# Substitutions in a minibinder against E. coli YfeC

The target was YfeC, an uncharacterized protein from Escherichia coli O6:H1. Its modelled binding site was mostly helical, with nonpolar patches set among charged and polar side chains.

Target sequence, possibly a single domain of the protein: MTPDELARLTGYSRQTINKWVRKEGWTTSPKPGVQGGKARLVHVNEQVREYIRNAERPEGQGEAPALSGDAPLEVLLVTLAKEMTPVEQKQFTSLLLREGIIGLLQRLGIRDSK

Starting binder, a helical design of 94 residues: SREERAFVRALYLRNAARRMVRDLARSGRPSPDNIAYAIPIFLDVLQVFRTGKIEYAREALEHFEEIYRRPTASPLLREYIREMIDILRELLAL

A model of the two together, with the target as the first chain:
């Protein structure tokens, strides 16, 4: 898989993928049919998969956060998932599916029980 | 490899869930029910992606099929749920 393909698949920039290839020592090989070995394939092995699984945020995790207004709910949900244990997540999602947003607001004391 | 194919499908699943949340946020006023459905879906998908565990994929599939049948699920939400159900079935068949 080329760095460009991996970037599109994962949602990270090609520059970030290339940085990880160099810094983390990811295995690459020349792309077949490309003269001079200028296009390289990243081997998506267990090291690469585990690294990507543990990357917790989109682009810009270690720098200023991305100033996108398009995904504030996504960022919040990723953060919530990190702060909950698996048991707490199951209880939280069960509450929402059973009682809806109204039930959540009532338990938080934001909305009165009626 | 089987592991690579599973990883790629888990990425497809996560990407679909991210699009779902983004599109719901951009739709102006999603109903409270659709917000209450989308949150568990996204969290289940994150759990499948981060752990790679097959039992979480099975649980997610059961939840997504239930949510798909709810009368208050919007057409937009159902479209995303159907896409994710298809990916989950492919993942479970590996």

All structures and binding outcomes here were computed, and none was checked by experiment. At each step, a script made one or two substitutions in the running best.

## 1. P32M and R70Q

Binder P32, in helix 2, grazed target I101, while binder R70, in a loop, hydrogen-bonded to the backbone of target L97. Together, P32M and R70Q hurt predicted binding and were dropped.

The methionine settled against I101, but the glutamine made no steady contact, and binder P40 lost touch with L97. The shorter glutamine may have been unable to reach the backbone, although neither substitution was tested alone.

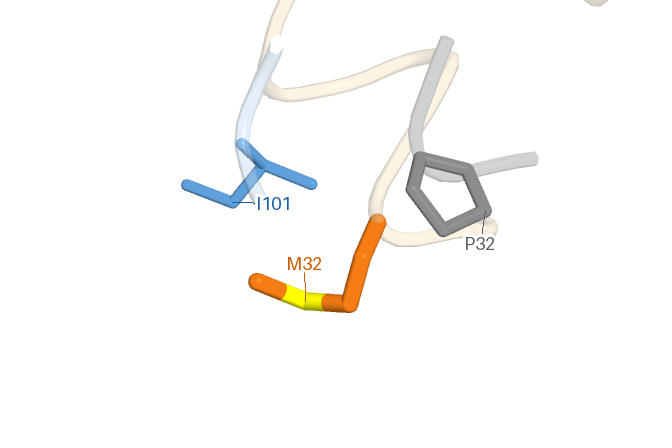
Binder P32M beside target I101, with the old side chain in gray, the new one in orange and target residues in blue. Dashes in these pictures mark polar contacts in a single prediction; the discussion ignores those that don't recur across predictions.

## 2. N15Y

Binder N15, in helix 1, hydrogen-bonded to the backbone of target L9. The binder bearing N15Y was predicted to hold the target less well than the running best and was set aside.

It could not be placed reliably on the target. A bulky ring probably could not replace a small amide so close to the target backbone.

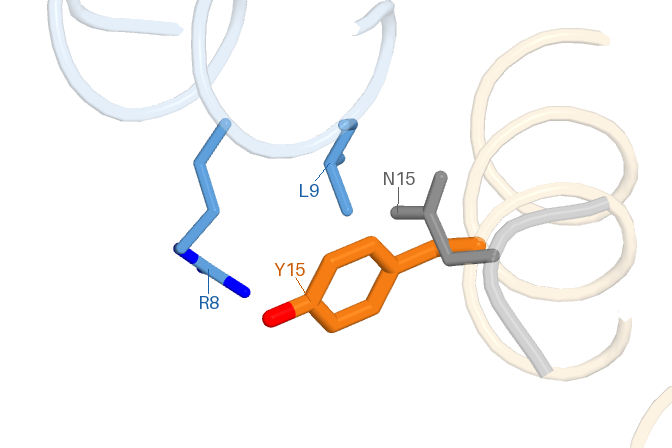
Binder N15Y with target R8 and L9.

## 3. V21L

Binder V21, in helix 1, lay against target L73, E74 and L77. With V21L, the binder was expected to bind slightly more tightly, and it became the running best.

Of those neighbors, leucine kept only E74, but binder R14 and R18 gained salt bridges to target E56, and binder L43 reached target L77. The benefit may have been indirect, since leucine suits a helix better than beta-branched valine does.

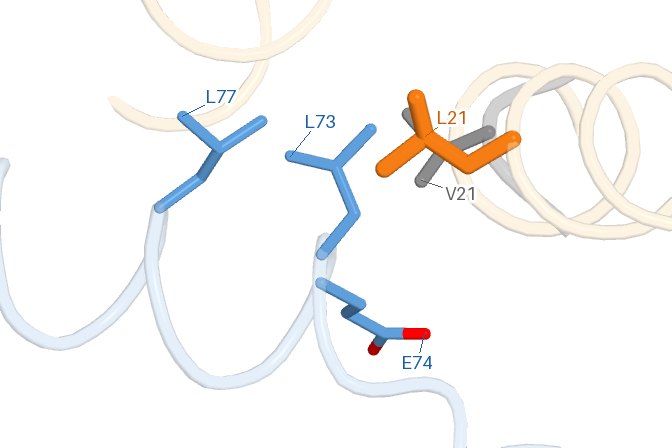
Binder V21L with target L73, E74 and L77.

## 4. Q47L and E79R

Binder Q47, in helix 2, only brushed target P86 and Q89, and binder E79, in helix 4, had no steady target contact. The predicted effect of Q47L and E79R on binding, judged against the running best, was a slight improvement. Both were carried forward.

Leucine rested against P86 and Q89, and binder E59 gained a salt bridge to target K90, while the R18 bridge to target E56 disappeared. The new arginine stayed out of contact. Better nonpolar packing at position 47 was a plausible cause, but the two contributions were not separated.

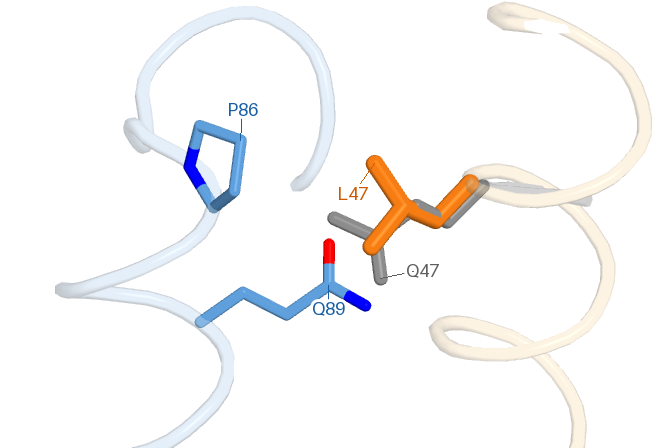
Binder Q47L with target P86 and Q89.

## 5. N15Y

In the updated running best, binder N15 still bonded to the backbone of target L9. The prediction was that N15Y would compromise binding here too, and it was not kept.

Tyrosine leaned on target R8 and L9 without making the backbone bond, and binder R14 lost its own bond to the backbone of target T10. The new contacts apparently did not repay the disruption of these neighboring hydrogen bonds.

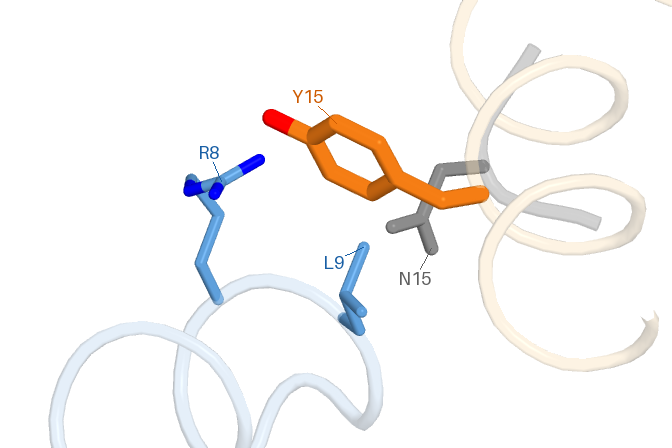
Binder N15Y beside target R8 and L9.

## 6. L46Q

Binder L46, in helix 2, touched target V78. As for L46Q, it left predicted binding about the same, so leucine stayed.

Glutamine hydrogen-bonded to target E56 and met target A81. With both polar and nonpolar partners in reach, the position seemed able to trade one interaction for another.

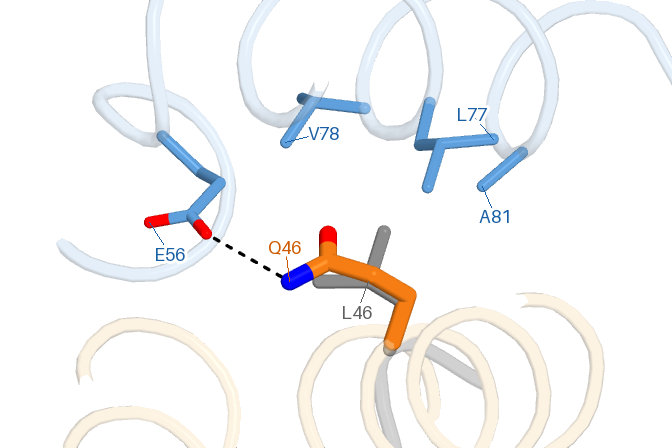
Binder L46Q with target E56, L77, V78 and A81.

## 7. L43Y

Binder L43, in helix 2, nestled among target L77, A81, M84, Q89, F92 and T93, with a backbone hydrogen bond to Q89. The binder bearing L43Y was predicted to stick far worse than the running best and was discarded.

No dependable binding pose emerged. The hollow that held leucine probably had no room for a longer, rigid ring with a polar tip.

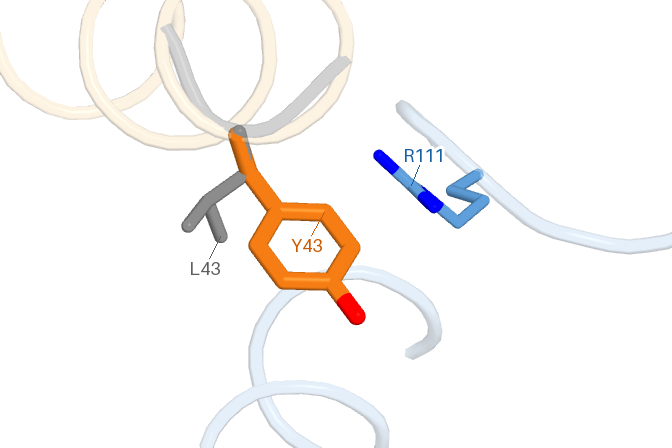
Binder L43Y with target R111, the old binder superposed on the new pose.

## 8. L21I

Binder L21 contacted target E74. With L21I, the binder was expected to bind less tightly, so leucine was retained.

Isoleucine touched target L73, E74 and L77, as valine had, but binder L11, A36 and L47 lost contact with target T10, L96 and Q89, respectively. Both beta-branched residues thus touched more of the target locally yet trailed leucine, suggesting that the seating of the helix mattered more.

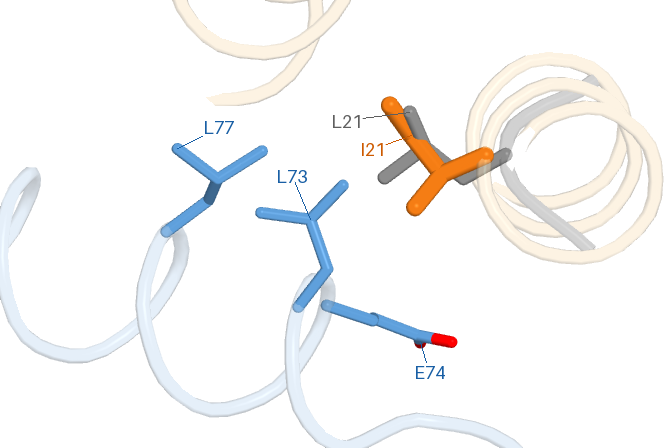
Binder L21I with target L73, E74 and L77.

## 9. N15V and I67Y

Binder N15 bonded to the backbone of target L9, and binder I67, in helix 3, rested on target L97. The computed effect of N15V and I67Y on binding was a large reduction, and neither was kept.

Each new residue touched the same partner, but valine's side chain could not form a hydrogen bond. Binder A36 and I39 also lost target L96. The missing bond and looser packing may both have contributed.

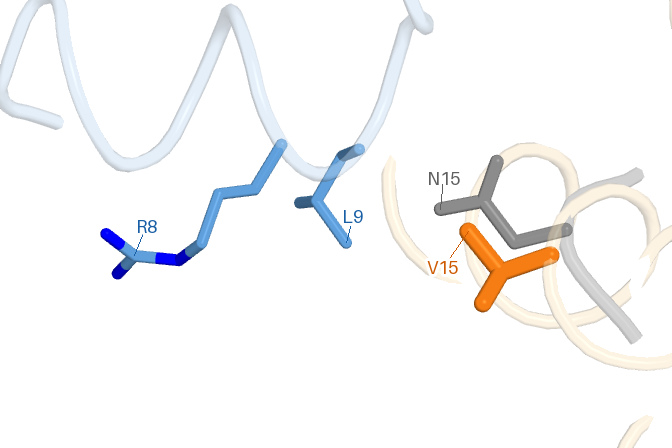
Binder N15V with target R8 and L9.

## 10. L46M

Binder L46 sat against target V78. If L46M were made, the prediction indicated, binding would be essentially untouched. The running best stood.

Methionine gave up V78 and only skimmed target A81, which suggested that leucine's contact contributed little.

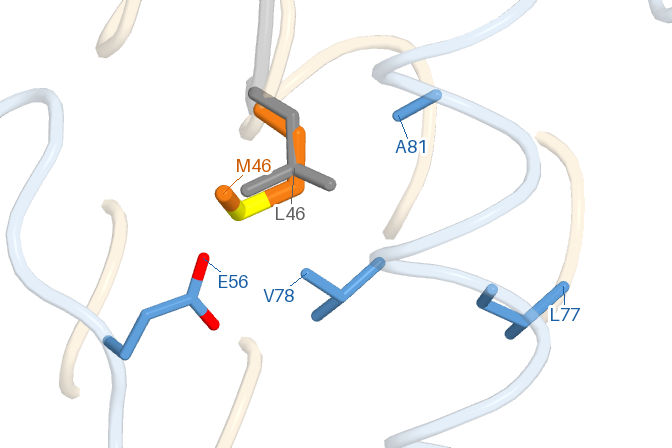
Binder L46M with target E56, L77, V78 and A81.

## 11. V8L

Binder V8, in helix 1, touched target L9. Substituting V8L hurt modelled binding, so valine stayed.

Leucine contacted target M1 instead, and binder R50 came close to the like-charged target K82. The longer side chain may have fitted poorly beside L9, though the contacts did not settle the cause.

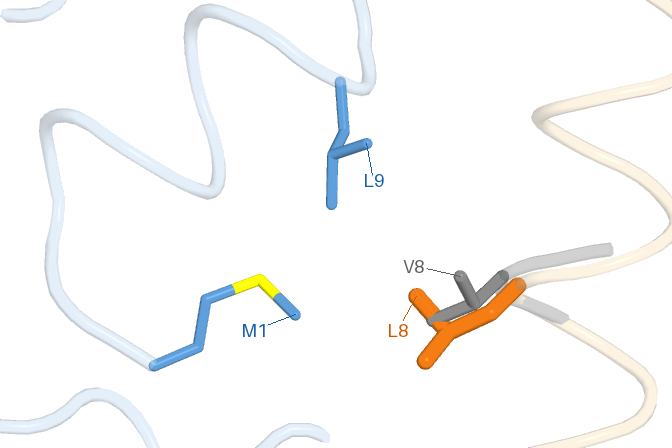
Binder V8L with target M1 and L9.

## 12. P40I

Binder P40, within helix 2, faced target T93, L96 and L97. The binder bearing P40I was predicted to stick better than the running best and replaced it.

Isoleucine kept the same partners. Binder D44 gained a hydrogen bond and packing with target T93, and binder E59 drew against target K90, although binder L43 lost target A81. Proline lacks the backbone NH that a helix uses for hydrogen bonding, so isoleucine may have made the helix more regular while still covering the nonpolar patch.

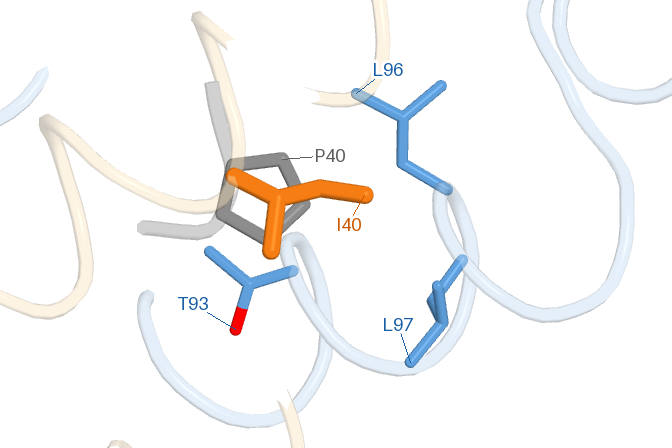
Binder P40I with target T93, L96 and L97.

## 13. F7D and R50D

Binder F7, in helix 1, lay among target V44, R49, I52 and R53. Binder R50, in helix 2, formed a salt bridge with target E56. With F7D and R50D, the binder was expected to bind less tightly, and both were dropped.

Binder D7 formed a salt bridge to target R49 but lost the ring's other partners, and D50 made no lasting contact. The pose shifted, separating binder L11 from target L9 and T10. Lost aromatic packing, a negative charge near E56, or both could explain the decline.

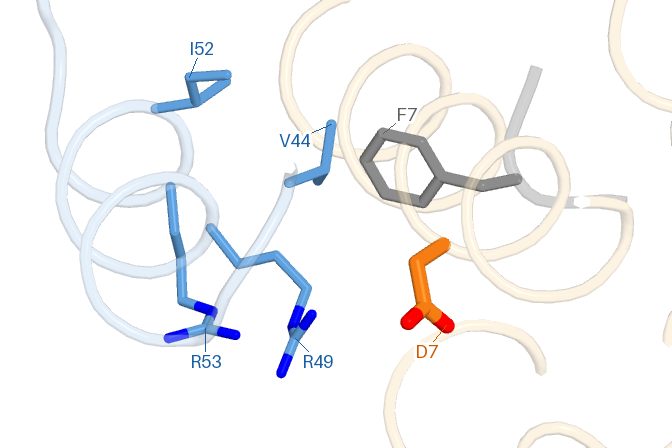
Binder F7D with target V44, R49, I52 and R53.

## 14. D44N

Binder D44, in helix 2, touched and hydrogen-bonded to target T93. The predicted effect of D44N, judged against the running best, was a reduction in binding. Aspartate stayed.

Asparagine kept the bond, but neither it nor binder L43 remained packed against T93, and binder R26 lost its salt bridge to target D70. The charged carboxylate may have been a better acceptor for the threonine hydroxyl than the neutral amide.

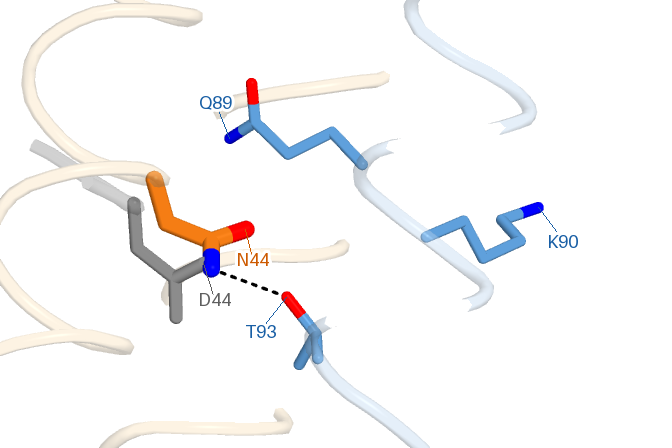
Binder D44N with target Q89, K90 and T93.

## 15. R50W and R70V

Binder R50 paired with target E56, while binder R70 lay along target L97 and bonded to its backbone. Were R50W and R70V made, binding was predicted to be severely compromised, so neither was adopted.

Tryptophan spread over target E56, R57, P58, V78 and A81 and bonded to the E56 backbone, but valine held no steady contact. The salt bridges made by binder R50 and R26 were gone. As in step 1, losing R70 accompanied a decline, though its role was again not isolated.

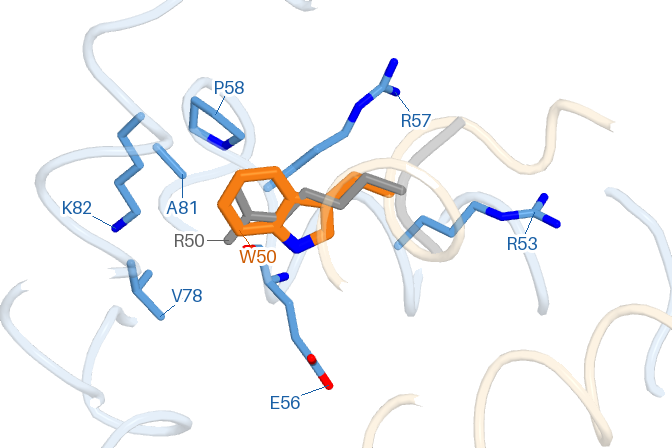
Binder R50W with target R53, E56, R57, P58, V78, A81 and K82.

## 16. L46Y

Binder L46 still contacted target V78. L46Y made little difference to predicted binding and was not carried forward.

Tyrosine reached target V78 and A81. Binder R18 gained a salt bridge to target E56, while binder R26 and D44 lost their polar links to target D70 and T93. Position 46 appeared roomy enough for quite different side chains.

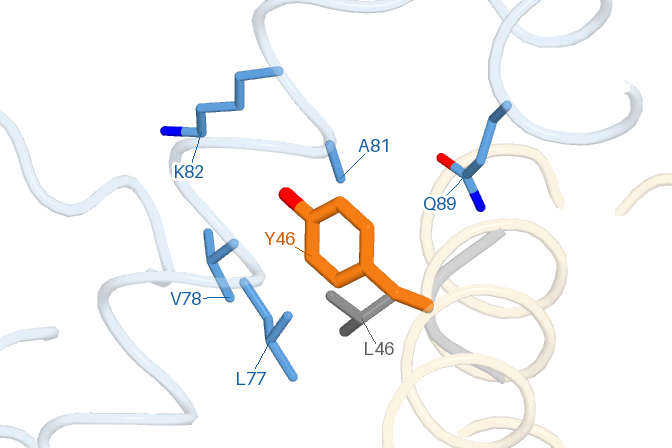
Binder L46Y with target L77, V78, A81, K82 and Q89.

## 17. P32M and A36F

In helix 2, binder P32 lightly touched target I101, and binder A36 met target L96 and I101. The binder bearing P32M and A36F was predicted to stick about as well as the running best, which was retained.

Methionine had no stable contact, and phenylalanine kept alanine's partners. Binder I39 lost target L96 and binder I40 lost target T93, so the added bulk may merely have displaced neighboring packing.

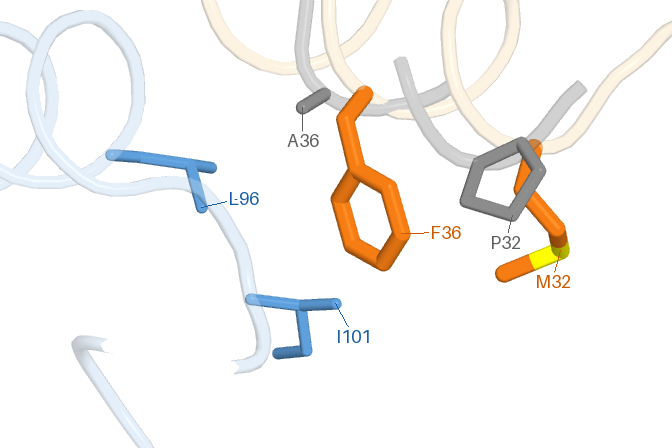
Binder A36F and P32M with target L96 and I101.

## 18. I67Y

Binder I67 rested on target L97. With I67Y alone, the binder was expected to bind less tightly, and isoleucine stayed.

Tyrosine still touched L97, but binder R26 and D44 lost their bonds to target D70 and T93. The ring may have nudged the binder, though those same losses were tolerated in step 16. The larger decline in step 9 hinted that N15V had carried its own cost, albeit in a different background.

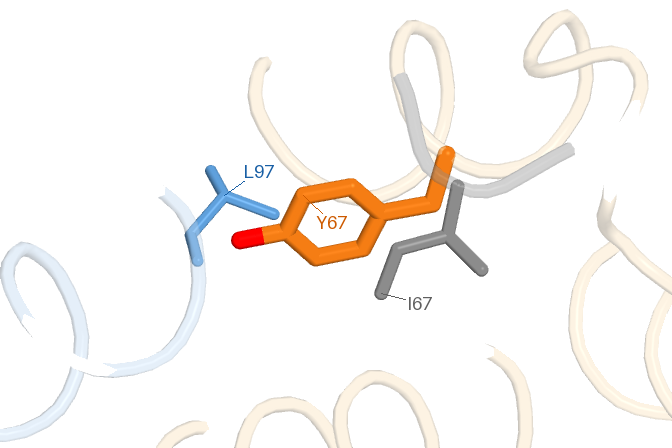
Binder I67Y with target L97.

## The final design

The overall best came from step 12 and carried V21L, P40I, Q47L and E79R. It was predicted to bind far better than the starting design, with moderate confidence in the modelled interface.

Final sequence: SREERAFVRALYLRNAARRMLRDLARSGRPSPDNIAYAIIIFLDVLLVFRTGKIEYAREALEHFEEIYRRPTASPLLRRYIREMIDILRELLAL

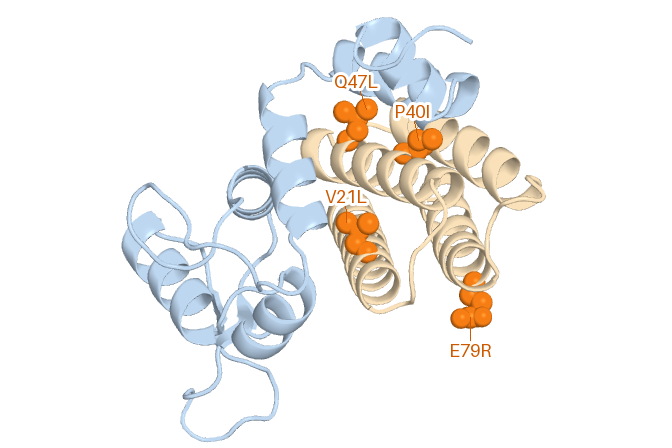
The whole final complex, with the target in pale blue, the binder in pale orange and side chains that differ from the start as orange spheres.

## What the target wanted from a binder

The predictions favored an aliphatic face on binder helix 2: isoleucine over proline at 40 against target T93, L96 and L97, and leucine at 43 among target L77, F92 and T93. Leucine at 47, beside target P86 and Q89, belonged to a slightly favorable pair. In helix 1, they favored leucine over beta-branched residues at 21, and valine over leucine at 8.

Around this face, the preferred polar residues were binder N15, a small donor to the target L9 backbone, and binder D44, a charged acceptor for target T93. Binder F7, R50 and R70 also looked worth keeping, for aromatic packing, a salt bridge and a backbone bond, respectively, although that evidence came only from paired substitutions.

Binder position 46 accepted varied side chains without gain, as did enlarging 32 and 36 together. The predictions argued against tyrosine at 15, 67 and especially 43, and against choosing a side chain simply because it touched more of the target.